The target is acylphosphatase from the Parcubacteria group.

Target sequence: MKNIVRIRIRITGRVQGVGFRYFVRDAARKYYIKGLVKNNSDGSLEIDAESTRTNILSFIEEIKRGPAFSKVDQCETAVQEKTKGYSAFRVE

Starting nanobody (VHH), numbered sequentially along the chain: QVQLQESGGGLVQAGDSLRLSCAASGRTSSIKAMGWFRQAPGKEREFVAGIDVEFGTTHYADFVKGRFTISRDNVKNTVYLQMNSLKPEDTAVYYCAARVRSEFGWGSELFDYWGQGTQVTVSS

Structure prediction before any mutation:
Amino acid sequence: MKNIVRIRIRITGRVQGVGFRYFVRDAARKYYIKGLVKNNSDGSLEIDAESTRTNILSFIEEIKRGPAFSKVDQCETAVQEKTKGYSAFRVE
Amino acid sequence: QVQLQESGGGLVQAGDSLRLSCAASGRTSSIKAMGWFRQAPGKEREFVAGIDVEFGTTHYADFVKGRFTISRDNVKNTVYLQMNSLKPEDTAVYYCAARVRSEFGWGSELFDYWGQGTQVTVSS
């Protein structure tokens, strides 16, 4: 059964100041992801993503590669109980 | 209820490799993440590696430095810890753990089920 899930993703490494948020936005368009991406104050990148499980899997594989000059050290995921109903993907 | 059974521990020489396994049974559909912890004599239990069941993302303690790899067989509900370039300081009891909540973080307090542990001894 296909359902929309909401997942939070946290990426650590050299992930700020390298165009990563815009790379994520482009990946989100490619894989039909709604939500947002933002820089955290601790240097990590945070993504709140809504889509089907299949689309989210493909999205995660792409963002783990990252843009040029980035280095992804760790990628954590946390499935959320409730969706927010995002209508677009935003960079914050 | 979830039960965890570790295997694969033993005595090896520094520089050797070893592969640990952890088989999960019982209500395995409730498991959201699995991980490995270790405890050396006189020390606190510490996180080694973890894997998210749903999306397969992994996390490693800093001391691992690329030497260990966690993986999972989704069909068998089994996780593995491939340990390469072992050092005497890796000597410890290694515990498999599972949790039923999907959340960030890998502190031992977040894990609901624990195995009995398997001894890994690395001689110089």

All structures and binding effects here were computed rather than measured, and they may be mistaken.

## Candidate 1: F104->Y

The CDR3 swap F104->Y was strongly disfavored by the calculation, so the starting design remained the parent, the best design so far. Binder F104 had rested against target R8, I9, R10, E76, T77 and A78, whereas the tyrosine variant could not be placed reliably. The added hydroxyl may have been difficult to accommodate on this patch.

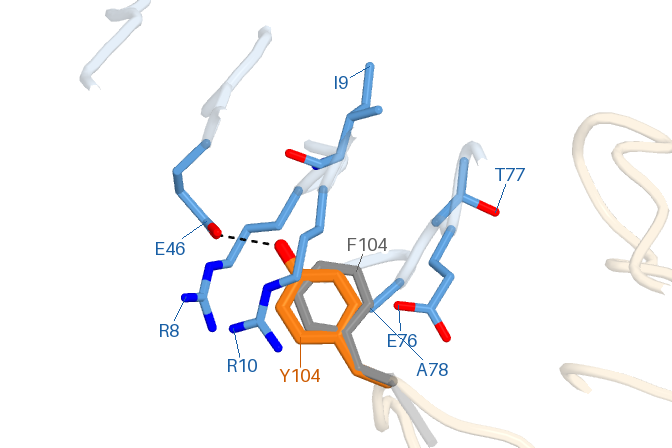
F104->Y, with the old side chain in gray, the new one in orange, and target residues including R8, I9, R10 and E76 in blue. Each close-up shows one of several predicted models, with close polar atoms joined by dashes; the description keeps to bonds found in a majority of the models.

## Candidate 2: D52->Y

D52->Y, in CDR2, was predicted to strengthen binding. The aspartate had only grazed target T77, while the tyrosine lay against target E76 and T77 and hydrogen-bonded to E76. A ring carrying a hydrogen-bond donor plausibly suited this acidic neighborhood better than a short, negatively charged side chain. This candidate became the parent.

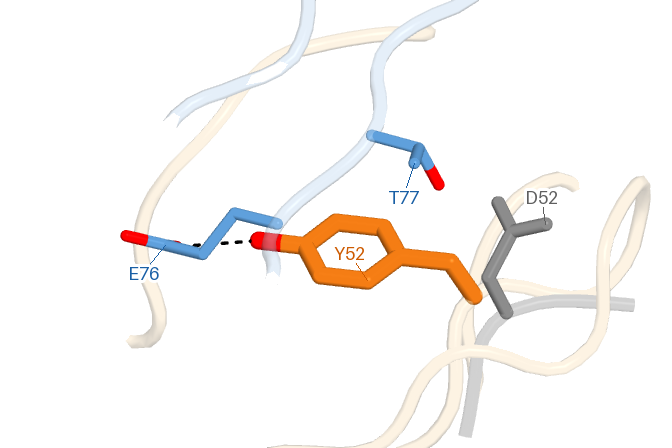
D52->Y beside target E76 and T77.

## Candidate 3: F55->I

With F55->I, in CDR2, the nanobody was less likely to bind, by the model. Binder F55 had sat in a largely hydrophobic pocket formed by target I7 and V79 on the strands and R53, I56, L57 and I60 on a helix. Isoleucine reached only I7 and V79, and the salt bridge from binder E54 to target R53 also disappeared. The shorter, branched side chain apparently could not span the pocket, and F55 was kept.

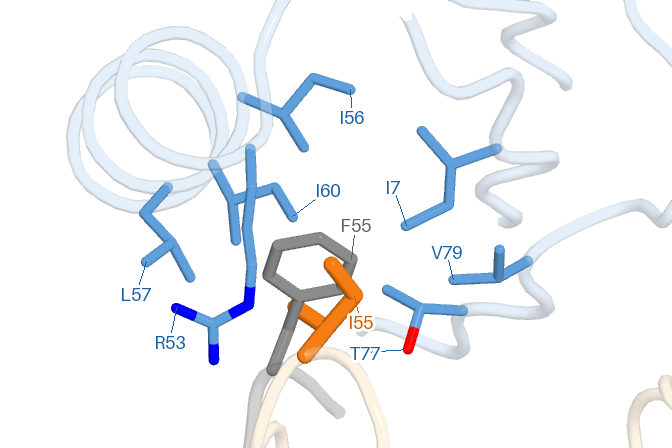
F55->I among target I7, R53, I56, L57, I60 and V79.

## Candidate 4: F55->Y

F55->Y was expected to hurt and was not adopted. Tyrosine touched the same target residues as phenylalanine, namely I7, R53, I56, L57, I60 and V79, so the contacts alone did not explain the result. One possible cost was burying a hydroxyl among nonpolar side chains, where it would give up water without finding a new partner.

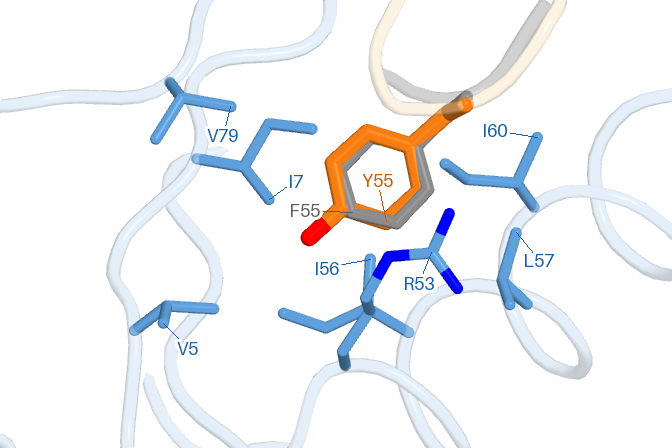
F55->Y with target V5, I7, R53, I56, L57, I60 and V79.

## Candidate 5: F55->Y + S102->V

The pair F55->Y + S102->V was predicted to weaken binding greatly. In the parent, binder F55 filled its pocket and binder S102, in CDR3, hydrogen-bonded to the backbone of target V79. With both replaced, no dependable binding arrangement emerged. The drop exceeded that of F55->Y alone, suggesting that valine added a cost. Neither swap was kept.

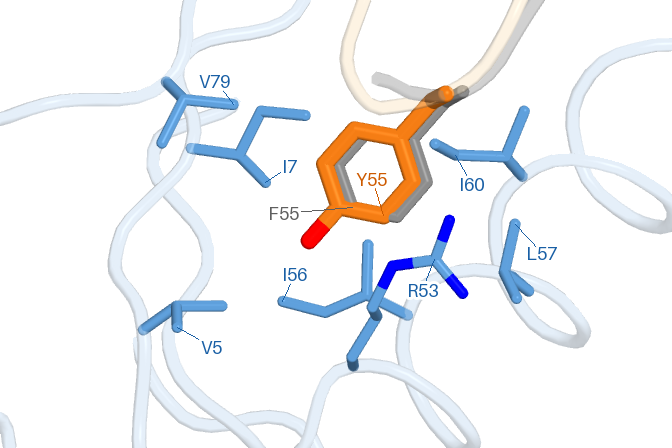
The F55->Y swap of this pair, with target I7, R53, I56, L57, I60 and V79.

## Candidate 6: Y52->N

Y52->N was disfavored by the calculation. Asparagine made a hydrogen bond to target T77 but gave up the tyrosine's packing against target E76 and T77 and its bond to E76. Elsewhere, binder H59 gained a hydrogen bond to target E76, and binder E54 lost contact with target V79. The new polar contacts seemingly could not replace the ring and its hydroxyl, so Y52 stayed.

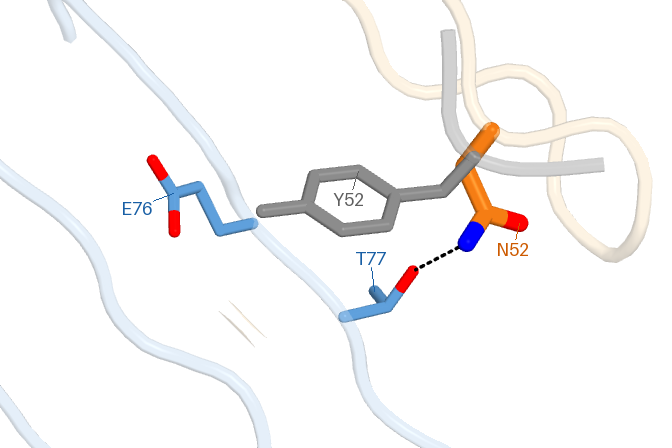
Y52->N next to target E76 and T77.

## Candidate 7: S102->V

On its own, S102->V was predicted to weaken binding. The serine's hydrogen bond to the backbone of target V79 gave way to a contact between valine and target A78, and binder W106 gained a hydrogen bond to target E76. A branched side chain may have crowded the loop or restricted its shape this close to the target. The parent was unchanged.

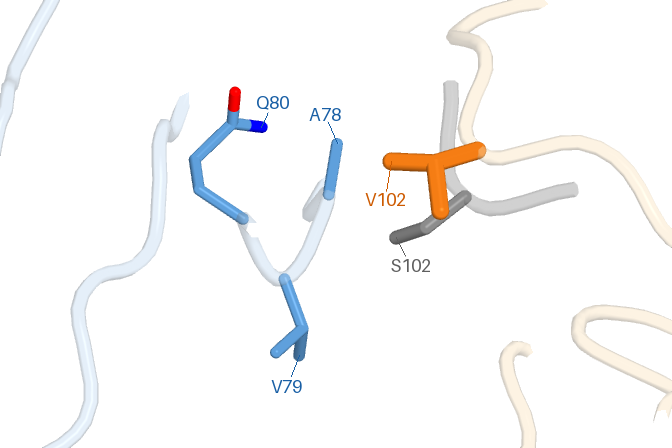
S102->V near target A78, V79 and Q80.

## Candidate 8: Y52->W

Y52->W left the nanobody less likely to bind, by the model, and was discarded. Tryptophan covered target E76, T77 and A78 but lacked the tyrosine's hydrogen bond to E76. Binder H59 and W106 gained bonds to that glutamate, while binder G105 lost its own and binder F104 lost contact with target T77. The larger ring probably disturbed its neighbors without putting a donor where the hydroxyl had been.

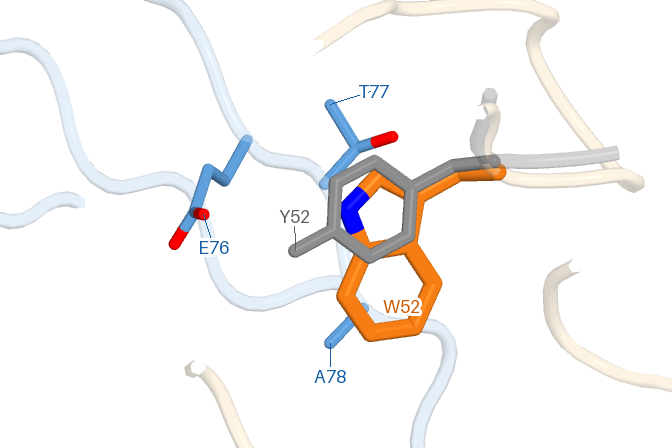
Y52->W against target E76, T77 and A78.

## Candidate 9: G105->A

G105->A, in CDR3, was expected neither to help nor to hurt. The glycine backbone had hydrogen-bonded to target E76, whereas alanine made no lasting contact with the target. Binder H59 and W106 each picked up a hydrogen bond to E76, which may have offset the loss. The parent retained G105.

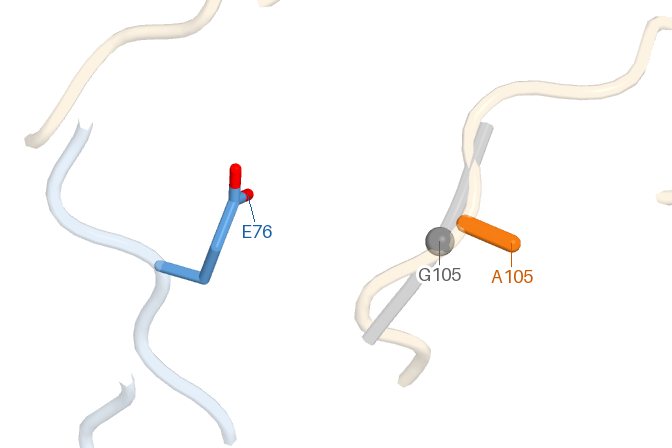
G105->A beside target E76.

## Candidate 10: S102->W

S102->W was heavily disfavored by the calculation and was dropped. Tryptophan leaned on target A78 and V79, replacing the serine's hydrogen bond to the V79 backbone. Since the penalty was greater than with valine, a reasonable inference was that this position had little room for bulk, even when that bulk touched more of the target.

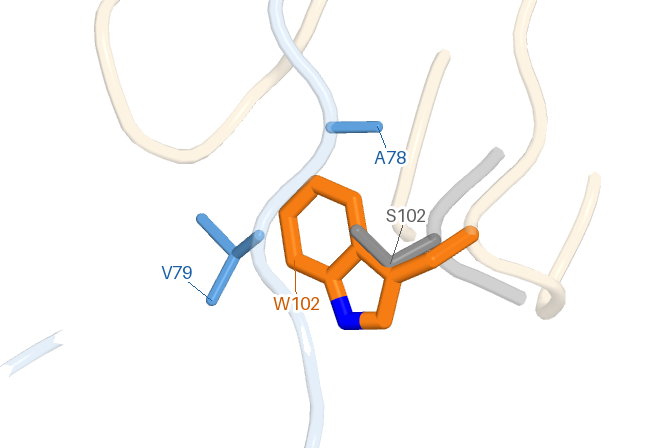
S102->W with target A78 and V79.

## Candidate 11: F104->D

F104->D made binding far less likely, by the model. The phenylalanine had spread over target R8 to R10 and E76 to A78, and with aspartate no trustworthy complex was found. Losing the broad nonpolar face was a likely cause, perhaps compounded by a negative charge near target E76, although target arginines were close too. F104 stayed.

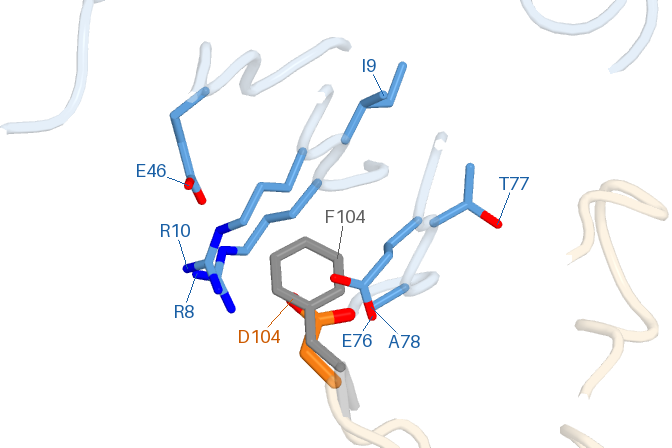
F104->D, with the variant laid onto the parent's pose, near target R8, R10, E46 and E76.

## Candidate 12: F55->W

F55->W was expected to hurt badly. Phenylalanine had fitted between the target's helix and strands, but the tryptophan variant had no well-defined position on the target. The double ring was probably too large for the pocket. With smaller, more polar and bulkier replacements all disfavored, the parent kept F55.

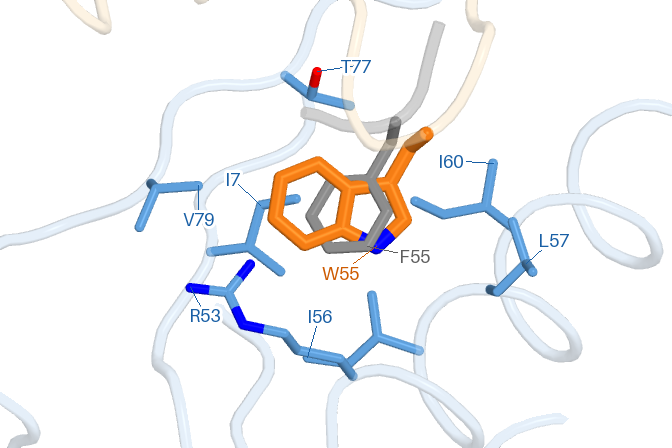
F55->W with target I7, R53, I56, L57, I60 and V79.

## Candidate 13: K32->N + E103->T

Together, K32->N + E103->T were favored by the calculation, and both joined Y52 in the new parent. Binder position 32, in CDR1, had no persistent target contact before or after, and position 103, in CDR3, only brushed target A78 in either form. Binder W106 gained a hydrogen bond to target E76, but that bond had also appeared in disfavored candidates. The contacts therefore did not explain the gain, and neither swap could be credited separately.

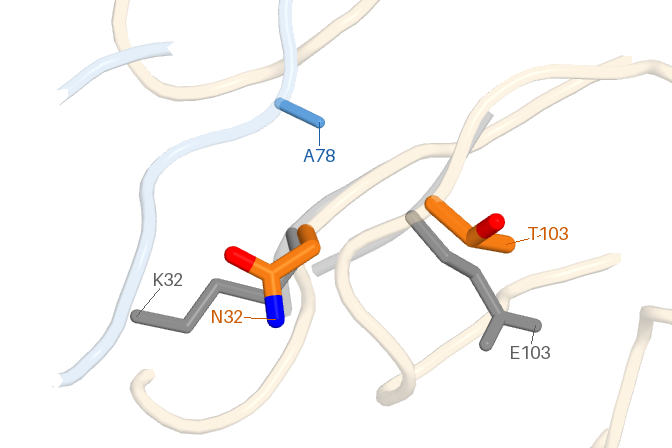
K32->N + E103->T, shown with target A78.

## Candidate 14: E54->M

The CDR2 swap E54->M was predicted to weaken binding. Methionine preserved both the hydrogen bond from the binder backbone to target R53 and the contact with target V79, but being uncharged it could not form the glutamate's salt bridge with R53. This pointed to the charge pair as the useful feature, and E54 was retained.

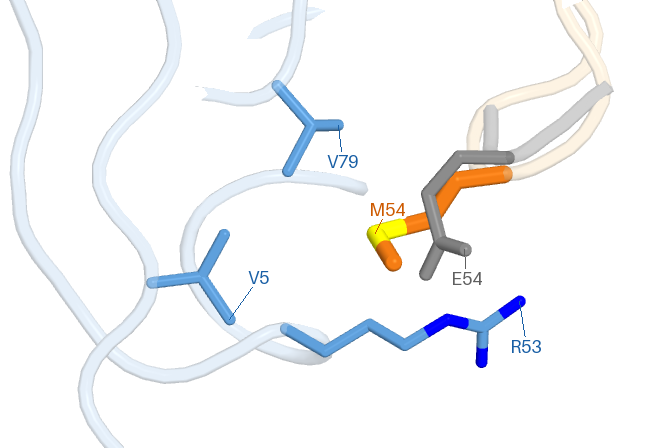
E54->M near target V5, R53 and V79.

## Candidate 15: E54->D + T58->K

With E54->D + T58->K, binding was less likely, by the model, and the parent stood. Aspartate kept the backbone bond to target R53 and the contact with target V79 but lost the salt bridge, presumably because it was too short. Binder position 58 only skimmed target Q74 and C75 as either residue, while binder T57 lost its hydrogen bond to the C75 backbone. Either swap could have contributed.

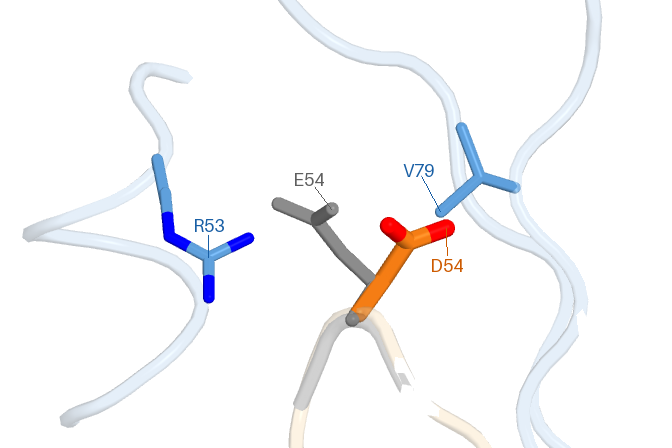
The E54->D swap of this pair, with target R53 and V79.

## Candidate 16: F104->W

F104->W was expected to hurt and was not carried forward. Tryptophan retained all the phenylalanine's contacts, reached target E46 and added a hydrogen bond to the backbone of target R8, so the contacts offered no explanation. The penalty was milder than tyrosine's had been on an earlier parent, which argued against size as the only constraint here.

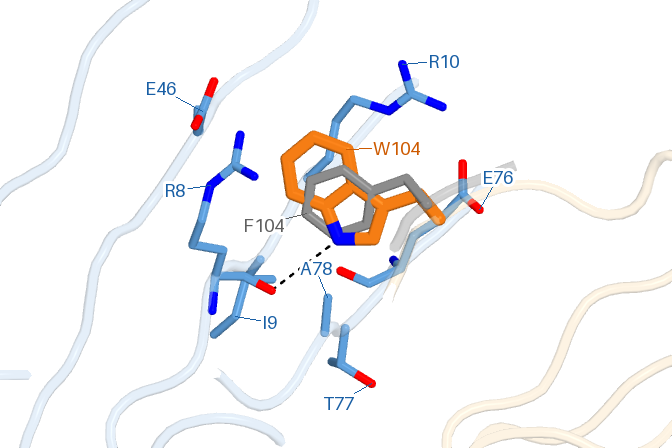
F104->W over target R8, I9, R10, E46, E76, T77 and A78.

## Candidate 17: S102->G

S102->G was predicted to strengthen binding greatly and gave the new parent. The serine's bond to the backbone of target V79 was lost, but the glycine backbone hydrogen-bonded to target Q80, and binder N32 took over as the partner of the V79 backbone. Binder Y52 also reached target A78, while binder F104 lost contact with target T77. With no side chain and more backbone freedom, glycine probably let the loop settle closer, consistent with the penalties for valine and tryptophan.

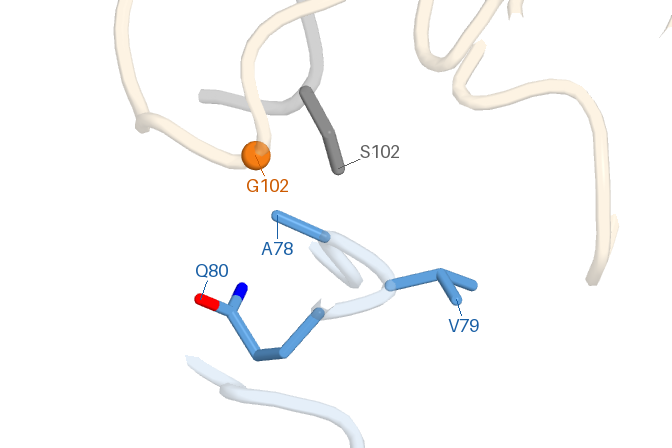
S102->G alongside target A78, V79 and Q80.

## Candidate 18: Y52->F + F55->I

Y52->F + F55->I was strongly disfavored by the calculation, and neither swap was kept. Lacking the hydroxyl, binder F52 made no bond to target E76 and lay against target T77, A78 and V79. Binder I55 touched target V5, R53 and V79, with a backbone hydrogen bond to R53, but no longer met I7, I56, L57 or I60.

The changes spread further. Binder E54 traded its salt bridge and its target V79 contact for a contact with target V5, and binder T57 lost its bond to the target C75 backbone. Binder G102 gained a backbone bond to target E81, and binder F104 regained target T77. This suggested a shifted interface, though the share due to Y52->F could not be isolated.

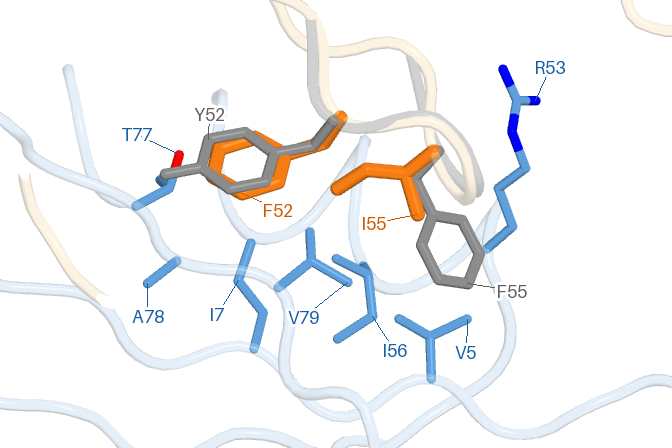
Y52->F + F55->I, with the parent laid onto the new pose, near target V5, I7, R53, T77 and V79.

## Candidate 19: N32->W + Y52->L

N32->W + Y52->L made the nanobody much less likely to bind, by the model. In the parent, binder N32 bonded to the backbone of target V79, and binder Y52 bonded to target E76 while covering E76 to A78. The variant could not be positioned with any certainty. Bulk at 32 or loss of the phenol ring at 52 may have been responsible, and both swaps were discarded.

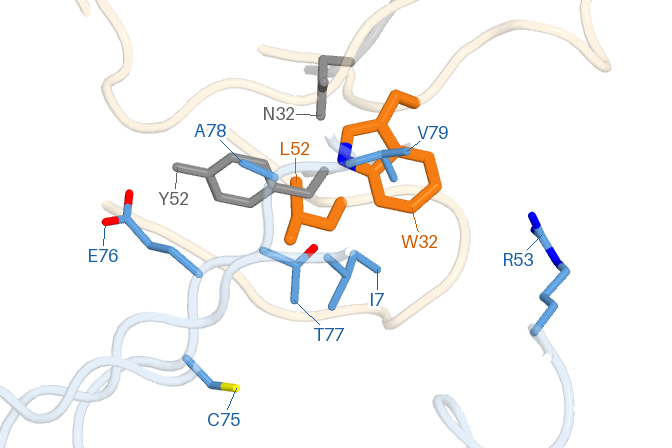
N32->W + Y52->L with target residues including E76, T77, A78 and V79.

## The final design

Candidate 17 was the best overall, carrying K32->N + D52->Y + S102->G + E103->T. It was far more likely to bind than the starting nanobody, by the model, and its interface was predicted with confidence.

Final sequence: QVQLQESGGGLVQAGDSLRLSCAASGRTSSINAMGWFRQAPGKEREFVAGIYVEFGTTHYADFVKGRFTISRDNVKNTVYLQMNSLKPEDTAVYYCAARVRGTFGWGSELFDYWGQGTQVTVSS

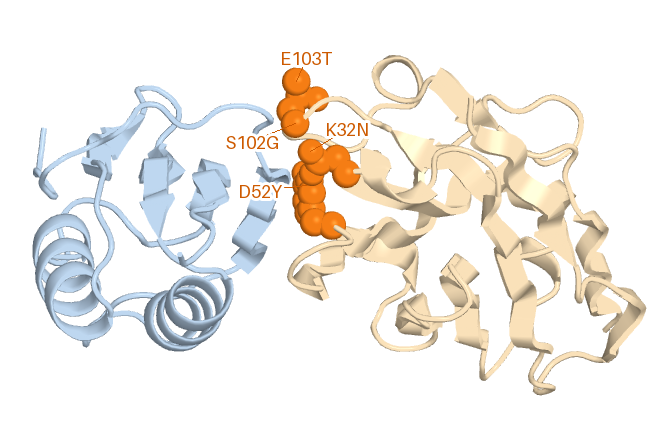
The whole final complex, with the target in pale blue, the binder in pale orange and the side chains that differ from the start as orange spheres.

## What this target wants

The predictions favored an interface built on three binder aromatics. Phenylalanine was preferred at 55, in the hydrophobic pocket between the target's helix and strands, and at 104, over the strand surface around target R8 to R10. Tyrosine was preferred at 52, where it combined packing with a hydrogen bond to target E76.

Around these, the calculation favored glutamate at binder 54, long enough to pair with target R53, and glycine at binder 102, beside target Q80. Binder N32 bonded to the target V79 backbone, although it entered together with T103 and its own benefit was not isolated. Binder T57 and H59 bonded to the target strand from Q74 to T77 but were never swapped, and binder 105 tolerated alanine.

The changes to avoid, by these predictions, were bulk at binder 102, loss of the salt bridge at 54, and replacement of Y52, F55 or F104, even by another aromatic that touched more of the target.